A surface crowded with lysine, arginine and aspartate is an awkward place to bind, because its charged groups are already well served by water. A binder must replace the polar partners it displaces while finding enough nonpolar surface to bury. That was the problem at this site on a MarR family transcriptional regulator from Burkholderiaceae, where such residues were interspersed with methionine, leucine and alanine across helices and loops. Every structure and outcome described here is a computed prediction, with no affinity measurement behind it.

The target sequence, possibly one domain of the protein, was: MDDFFSARTGHRVSETQQDSFHTMPVSELSAKQQMVMDCFDSPETLLAREDISARTNLKLSSVCGRARELLDAERLAKRGTRKCTATGKSQELLGLPVA

The starting design, a 94-residue minibinder, was: GLLMKKLEQIEEVVNKIKELKDFRVYILPEDDDDPLGGALVLRFPNPPSEEEIKKLMEKIKENSKKEYGINVSVRSTPFEINGIKSVNIIIKPV

The predicted pose of the binder on its target:
């Protein structure tokens, strides 16, 4: 049972990019994890989990699970808060880690 | 499984479309907890025109049936990143 916890996933960019390195893989993200990571297109991008859900079409609970995994792996970091004017509650913002 | 094979075959259809550039492909396994599961997702951060997207969706549907006998539903979901509009195309075998 290969990759039973997730299908082998990848992303295709233009035909000029190669994603098959001959070096040992450092880490491999699941498709859902990669979809979440792909929302962060610059070091300045900060998104609440609800923003990620809207952009990926993943259900919010799926995003929350992937965000926890990516925070634990230090692929994402908590980088502030935003107040939701509709509820008055703070929304945690995620972004790429800063040194 | 049978669904995963169909998704891989649909990915082959997509990869043969020479007009496609600057997109990402995600193969999502079936997931009881997420309705996006069991789909091939194409993400275009710099999408072609609406007309080109529509033609692409029709070509995917037609070629999946022609080459592999797979009927698919295909939908697009526009979204916005930093003021720039983007498109996801979601493809599911039916």
């Amino acid at each position: 049972m290969d990759d039973f916890f997730s299908a082998r996933t990848g992303h295709r960019v233009s035909e000029t990019q190669q994603d098959s390195f001959h070096t040992m893989p450092v880490s491999e993200l699941s498709a859902k994890q990669q979809m979440v990571m792909d929302c962060f297109d610059s070091p300045e991008t900060l998104l609440a989990r609800e923003d990620i859900s809207a952009r990926t079409n993943l259900k919010l609970s799926s995003v929350c699970g992937r965000a926890r995994e990516l925070l634990d792996a230090e692929r994402l970091a908590k980088r502030g808060t935003r107040k939701c004017t509709a509820t008055g509650k703070s929304q945690e913002l995620l972004g790429l880690p800063v040194a | 499984g049978l669904l995963m094979k169909k998704l891989e075959q649909i990915e082959e259809v997509v990869n043969k479309i020479k007009e496609l550039k600057d997109f990402r492909v995600y193969i999502l396994p079936e997931d009881d907890d997420d309705p996006l599961g069991g789909a091939l997702v194409l993400r275009f951060p710099n999408p072609p025109s609406e007309e080109e997207i529509k033609k692409l969706m029709e070509k995917i549907k037609e070629n999946s049936k022609k080459e592999y006998g797979i009927n698919v539903s295909v939908r697009s979901t526009p979204f916005e990143i930093n003021g720039i509009k983007s498109v996801n195309i979601i493809i599911k075998p039916v």

In the starting model, the binder's first strand laid Arg24, Tyr26 and Leu28 against a target helix carrying Ala31, Gln34, Met35 and Asp38. The following binder loop, including Asp31, Asp33, Asp34 and Leu36, met the target's Lys32, Asn57, Leu58, Lys59 and Ser62. On the third and fourth binder strands, Thr77, Phe79, Ile81, Asn88 and Ile90 gathered around the target's Arg55 and Asn57. Each trial applied one or more substitutions to the best design so far, the incumbent, and was compared with it.

Trial 1 made the substitution p.Phe79Ile and scored above the starting design. On the binder's third strand, phenylalanine had rested against the target's Arg55. Isoleucine kept that contact and also reached the target's Ala54 as the pose shifted. A compact, beta-branched side chain suits a strand, and it may have fitted this helical surface more closely than a flat ring. The variant became the incumbent.

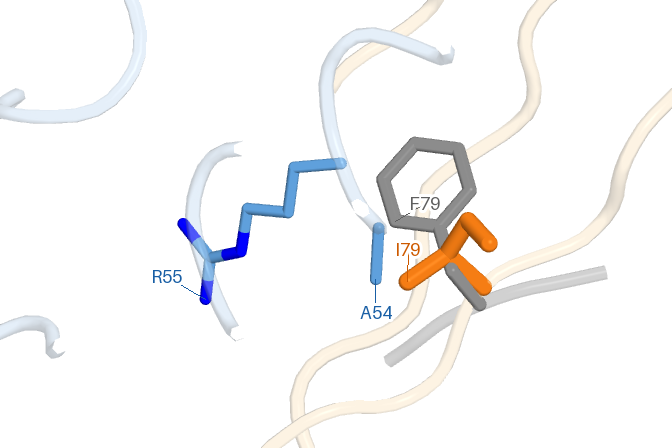
The p.Phe79Ile substitution beside target Ala54 and Arg55, with the old side chain gray, the new one orange and target residues blue. Only one of the repeated predictions is pictured each time, with dashes for its possible hydrogen bonds; the text counts only contacts that most of the models share.

In trial 2, p.Ile27Gly scored below the incumbent. This first-strand isoleucine had only grazed the target's Arg8 and Ala31, and glycine still brushed Ala31. The binder moved, however. Despite new contacts with target Phe5 and Lys32, its Asp34 lost hold of target Leu58 and the Lys59 backbone, and its Ile90 left target Asn57. Glycine favors strands poorly, so the isoleucine may have mattered mainly as structural support.

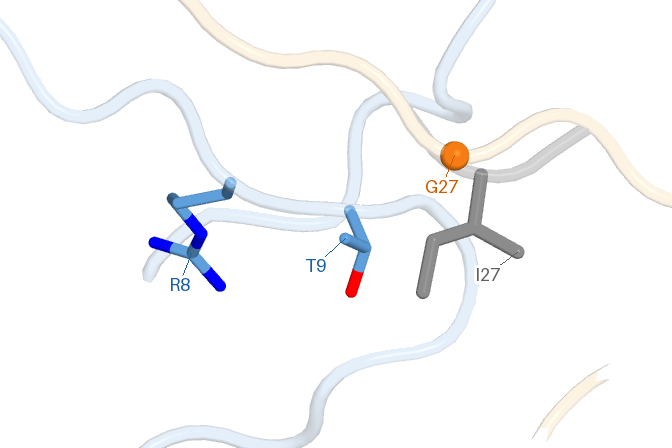
The p.Ile27Gly substitution, with target Arg8 and Thr9.

Trial 3 paired p.Leu36Val/p.Asn88Gln and scored far below the incumbent, with no reliable placement on the target. The binder's loop residue Leu36 had nestled against target Asn57 and Leu58, while its fourth-strand Asn88 had hydrogen-bonded to Asn57 and the backbone of target Arg55. Shortening the leucine could have left a gap, and lengthening the amide could have misaligned its hydrogen bonds. Either might explain the result.

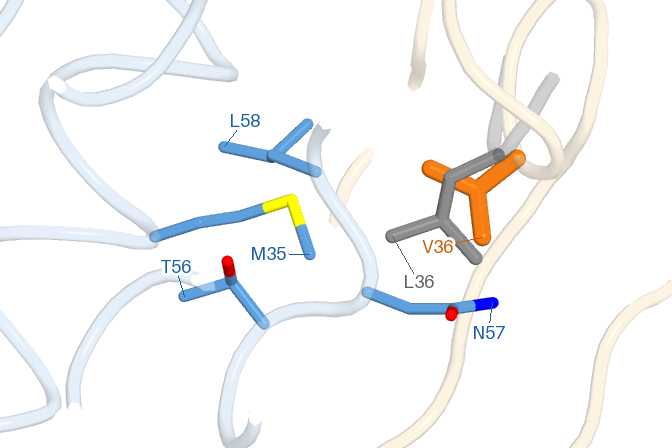
The p.Leu36Val substitution among target Met35, Thr56, Asn57 and Leu58.

With p.Arg24Lys/p.Leu36Lys, trial 4 also fell far below the incumbent and yielded no dependable complex. The binder's first-strand Arg24 had formed a salt bridge with target Asp38, which lysine could in principle preserve. Replacing Leu36 was chemically more drastic, since it put a charge where hydrocarbon had covered target Asn57 and Leu58. This trial alone could not separate the effects.

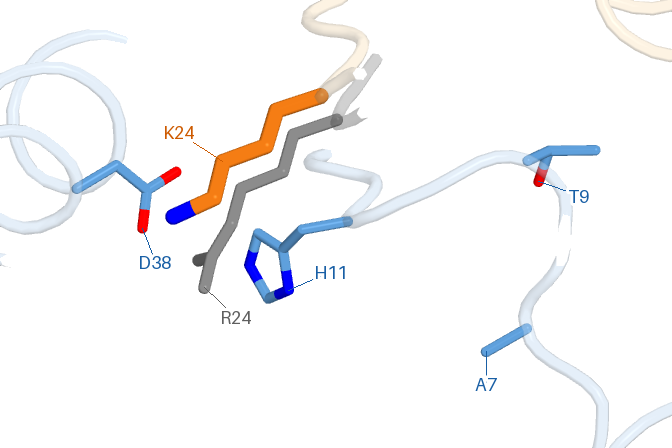
The p.Arg24Lys substitution, with target Ala7, Thr9, His11 and Asp38.

Trial 5 introduced p.Asp34Ser/p.Ile90Ser, which scored far below the incumbent. No trustworthy pose emerged. The binder's Asp34 had reached from its loop to lie against target Leu58 and hydrogen-bond to Ser62 and the Lys59 backbone. Its fourth-strand Ile90 had leaned on target Asn57. Serine offers neither a carboxylate's reach and charge nor isoleucine's nonpolar bulk, so both losses were plausible causes.

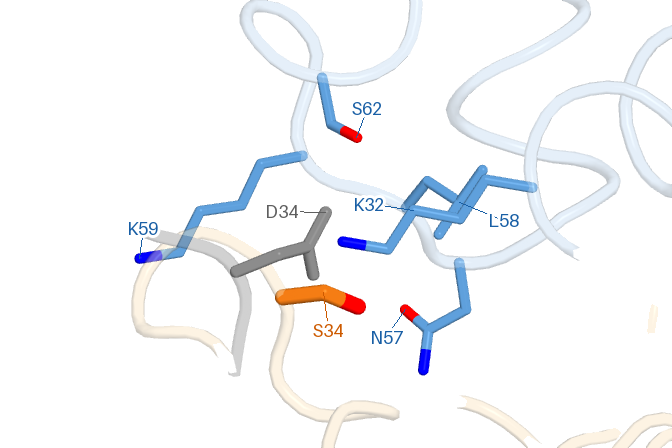
The p.Asp34Ser substitution near target Lys32, Leu58, Lys59 and Ser62.

The substitution in trial 6, p.Gly37Ser, scored below the incumbent. The loop glycine had made no lasting target contact. Serine skimmed target Lys32, which the binder's Asp34 now touched too. Farther away, binder Thr77 lost its hydrogen bond to target Asn57, and binder Ile79 left target Ala54. The loop may have needed glycine's backbone freedom to seat its neighbors.

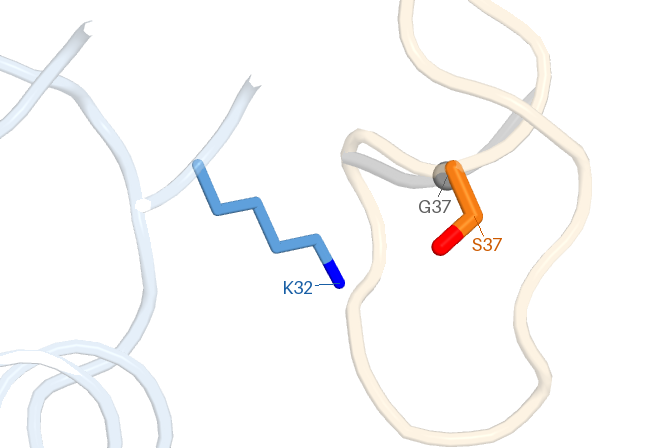
The p.Gly37Ser substitution beside target Lys32.

In trial 7, p.Ile27Val/p.Pro29Val came in below the incumbent. The binder's Val27 made glancing contacts with target Val13, Ser14, Glu15 and Ala31, and Val29, replacing a loop proline with no stable contact, grazed Glu15. The pose changed, costing binder Tyr26 its packing against target Asp38 and again removing the Thr77 hydrogen bond and the Ile79 contact with Ala54. A smaller strand residue or the loss of proline's rigidity could have been responsible.

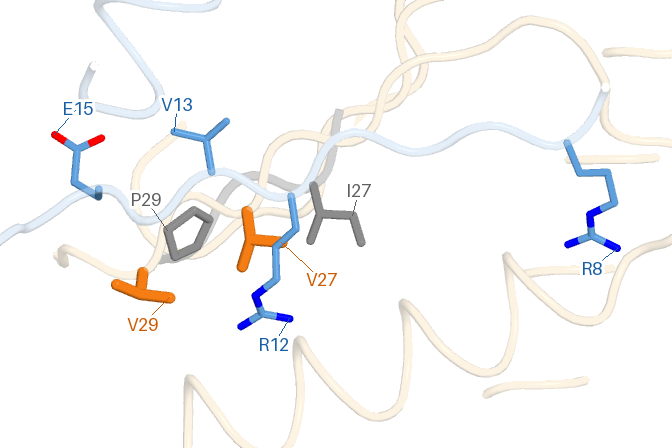
The p.Ile27Val/p.Pro29Val substitutions, with target Arg8, Arg12, Val13 and Glu15.

Trial 8 combined p.Glu8Leu/p.Arg24Lys and scored level with the incumbent, which was retained. On the binder's first helix, Glu8 had lacked a steady partner, and leucine only brushed target Arg8. Binder Lys24 reproduced the arginine's packing and salt bridge with target Asp38. Either positive side chain therefore seemed adequate, which pointed to p.Leu36Lys as the likelier cause of the collapse in trial 4.

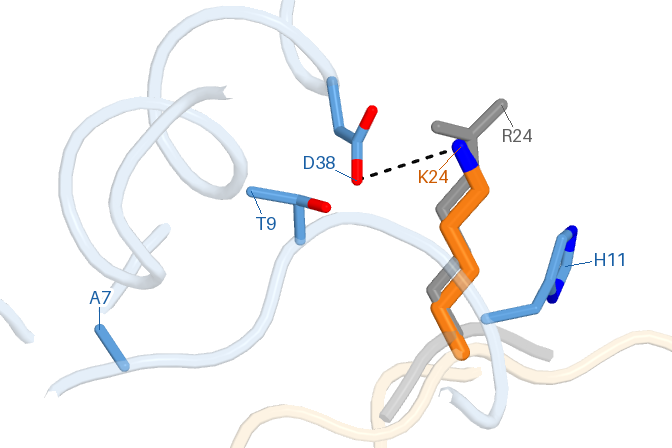
The p.Arg24Lys substitution near target Thr9, His11 and Asp38.

Trial 9 tested p.Asp31Ser, and the variant scored below the incumbent. The binder's loop aspartate had formed a salt bridge with target Lys32. Serine hydrogen-bonded to the same lysine in a shifted pose. Because this substitution came alone, it suggested that a neutral hydroxyl could not fully replace an opposite charge here.

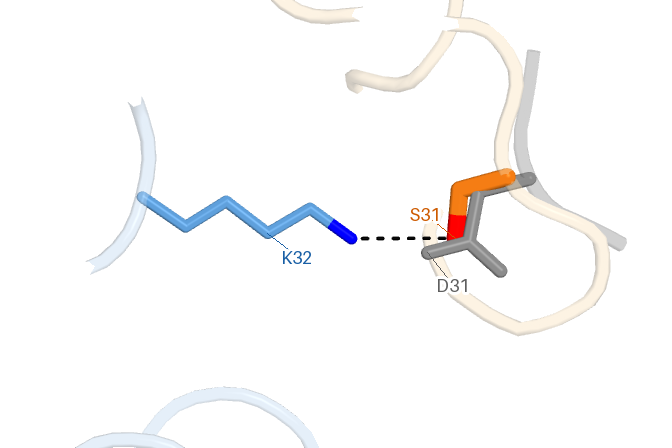
The p.Asp31Ser substitution beside target Lys32.

In trial 10, p.Tyr26Lys dropped far below the incumbent, leaving no credible binding pose. From the binder's first strand, the tyrosine had covered target Gln34, Met35 and Asp38 and hydrogen-bonded to Asp38. Lysine might have seemed a natural partner for that aspartate, but a narrow, flexible chain probably could not replace the broad ring. Complementary charge apparently did not make up for lost shape.

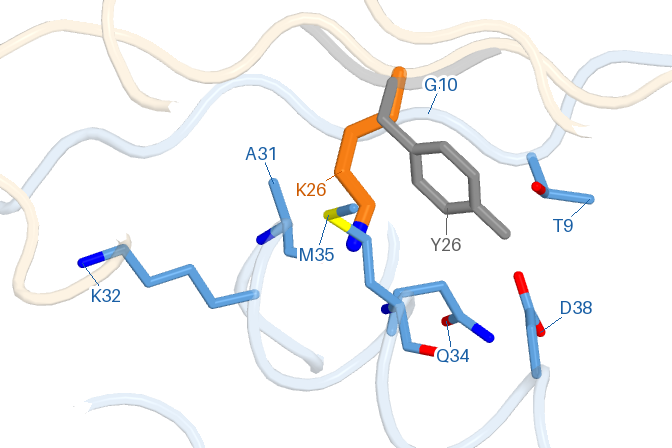
The p.Tyr26Lys variant laid onto the earlier design's pose, near target Gln34, Met35 and Asp38.

Trial 11, p.Glu11Ala, scored about even with the incumbent and was not kept. The glutamate on the binder's first helix had formed a salt bridge with target Arg8, whereas alanine found no regular partner. The pose moved, and binder Thr77 lost its hydrogen bond to target Asn57. Neither interaction appeared essential, perhaps because water could readily take their place.

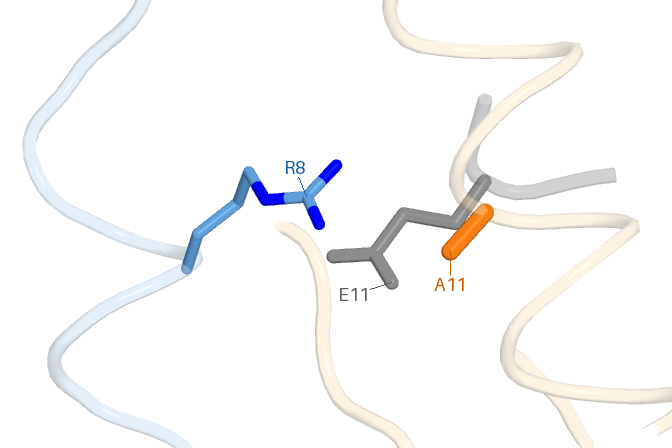
The p.Glu11Ala substitution near target Arg8.

For trial 12, p.Val25Ala/p.Asp33Ser gave a score below the incumbent's. The binder's first-strand Val25 had shared a backbone hydrogen bond with target Gly10, and its loop residue Asp33 had used its backbone to bond with target Lys59. Ala25 lost steady contact, and Ser33 merely skimmed Lys59. Binder Asp34 traded target Leu58 and the Lys59 backbone for Lys32, and the Thr77 hydrogen bond disappeared. Either side chain may have helped position the main chain.

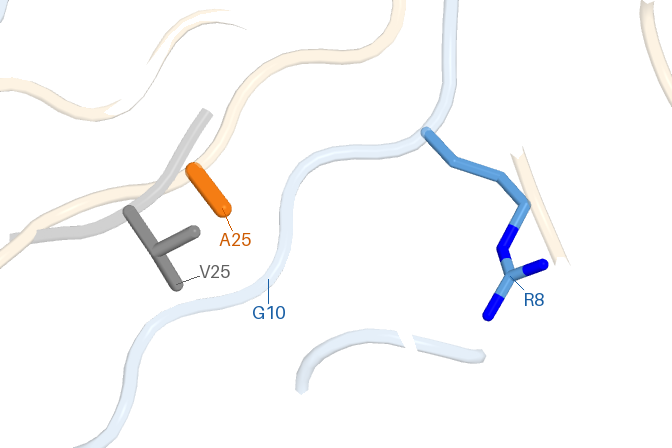
The p.Val25Ala substitution, with target Arg8 and Gly10.

Trial 13 brought in p.Ile81Val/p.Asn82Leu and scored above the incumbent. On the binder's third strand, Val81 kept isoleucine's contacts with target Asp51 and Arg55 and added Ala54. In the adjoining loop, Leu82 settled against target Asp51 and Arg82, where asparagine had made no lasting contact. The shifted pose gave up the Thr77 hydrogen bond and the Ile79 contact with Ala54. Broader nonpolar coverage may have outweighed those losses, although neither substitution was isolated. Both were carried into the new incumbent.

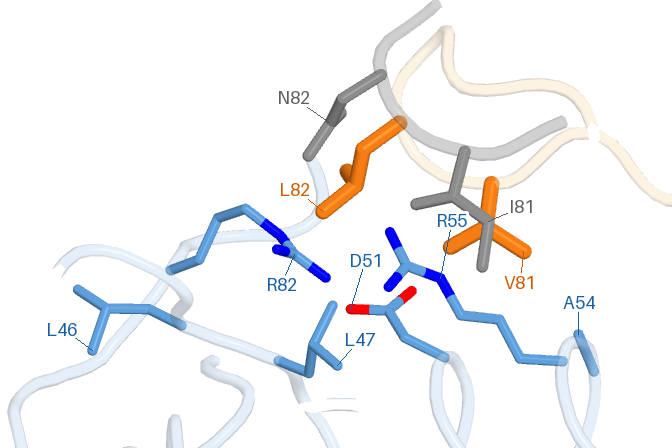
The p.Ile81Val/p.Asn82Leu substitutions near target Asp51, Ala54, Arg55 and Arg82.

Trial 14 applied p.Glu11Ala to this new background and roughly tied with the incumbent, which stayed. The binder again lost its salt bridge to target Arg8, and alanine only grazed target Arg12 as the pose moved. The repeat strengthened the inference that this charge pair contributed little to predicted binding.

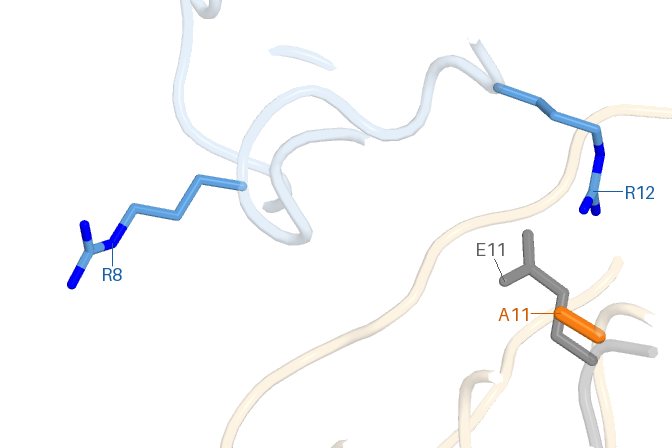
The p.Glu11Ala substitution, with target Arg8 and Arg12.

In trial 15, p.Phe23Ile/p.Leu36Ser scored far below the incumbent. The binder's loop residue Phe23 had only brushed target Asp3, and isoleucine made a backbone hydrogen bond to target Ser6. Binder Ser36 lost leucine's packing and scarcely reached target Asn57. In the altered pose, binder Asp34 gained a salt bridge to target Lys32, but binder Thr77 and Asn88 both lost contacts with Asn57. Each replacement of Leu36 had now accompanied a large decline, implicating it even though it was never changed alone.

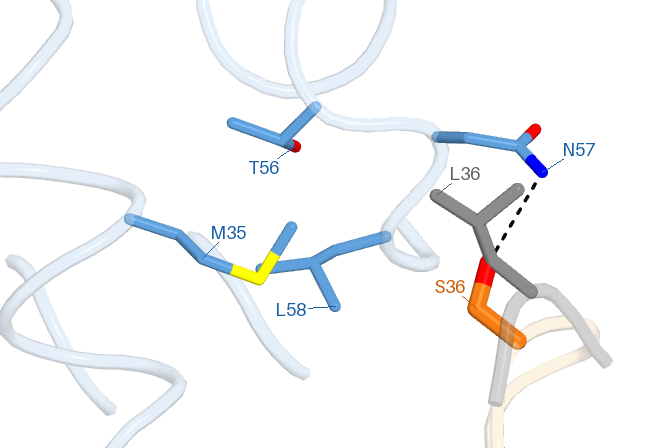
The p.Leu36Ser substitution among target Met35, Thr56, Asn57 and Leu58.

Trial 16 tried p.Thr77Tyr/p.Val81Phe and landed far below the incumbent. On the binder's third strand, Tyr77 lay against target Asn57 as threonine had. Phe81 kept target Asp51 and Arg55 but exchanged Ala54 for Leu47. Elsewhere, binder Leu82 parted from target Asp51, and binder Asp34 from target Leu58. One or both rings may have been too bulky for the strand to sit closely.

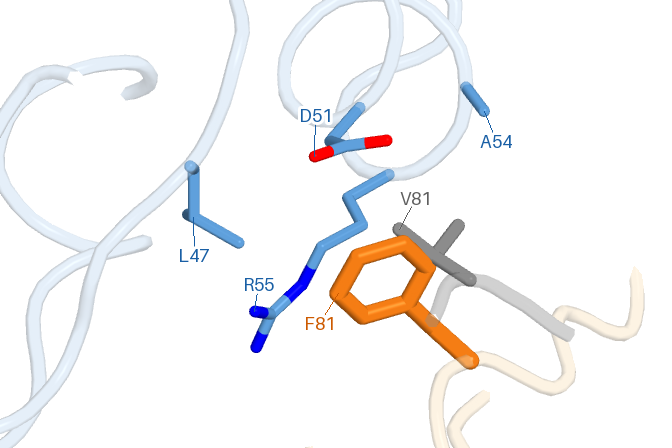
The p.Val81Phe substitution, with target Leu47, Asp51, Ala54 and Arg55.

With p.Glu8Lys/p.Thr77Ile, trial 17 scored above the incumbent and replaced it. The binder's Lys8 lightly touched target Glu15, where glutamate had made no steady contact, and the pose shifted. Binder Ile77 packed against target Asn57 like the threonine, whose hydrogen bond had already gone in trial 13. Exchanging that hydroxyl for hydrocarbon may have helped, as may the charge reversal near Glu15, but the contacts did not settle which.

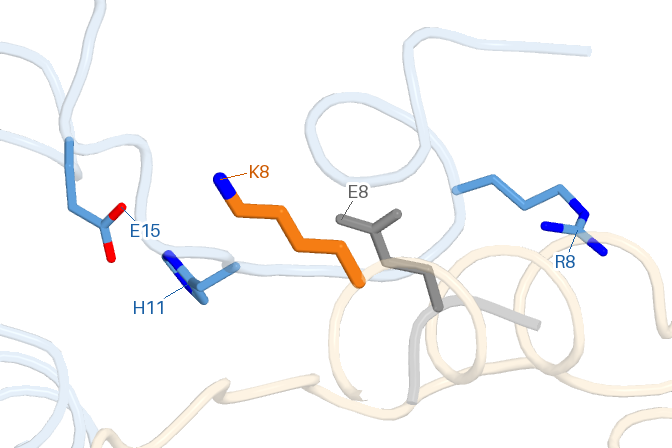
The p.Glu8Lys substitution near target Arg8, His11 and Glu15.

The best design overall carried p.Glu8Lys/p.Thr77Ile/p.Phe79Ile/p.Ile81Val/p.Asn82Leu and scored far above the start, with a confidently predicted interface. Its sequence was: GLLMKKLKQIEEVVNKIKELKDFRVYILPEDDDDPLGGALVLRFPNPPSEEEIKKLMEKIKENSKKEYGINVSVRSIPIEVLGIKSVNIIIKPV

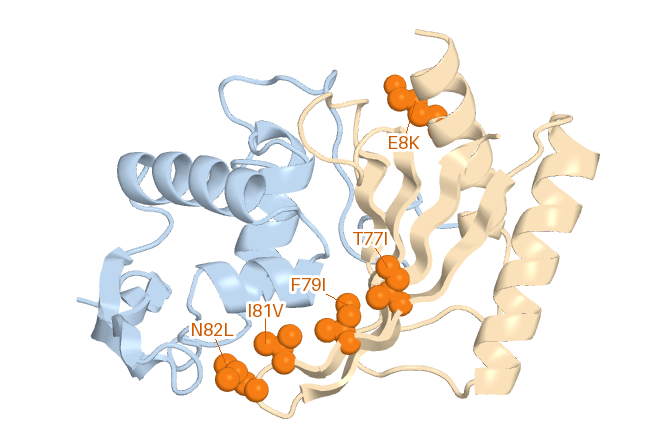
The final complex, with the target pale blue, the binder pale orange and the side chains that differ from the start as orange spheres.

Against the target helix bearing Met35 and Asp38, the predictions favored the binder's aromatic Tyr26, flanked by nonpolar Leu28 and a positive residue at position 24. In the binder's loop they favored Asp31 opposite target Lys32, Asp34 against target Lys59 and Ser62, and a full-sized Leu36 over target Asn57 and Leu58. Binder Asn88 supplied hydrogen bonds to target Asn57 and the Arg55 backbone. Along target Asp51, Ala54, Arg55 and Asn57, the preferred binder surface was aliphatic, formed by Ile77, Ile79, Val81 and Leu82, although only Ile79 was tested alone.

The predictions disfavored aromatic bulk on that third strand, lysine in place of Tyr26, and variants that shortened or charged Leu36 or trimmed the loop aspartates to serine. They also argued for preserving binder Ile27 and Gly37, which had little direct contact but may have shaped the interface, while the salt bridge from binder Glu11 appeared dispensable.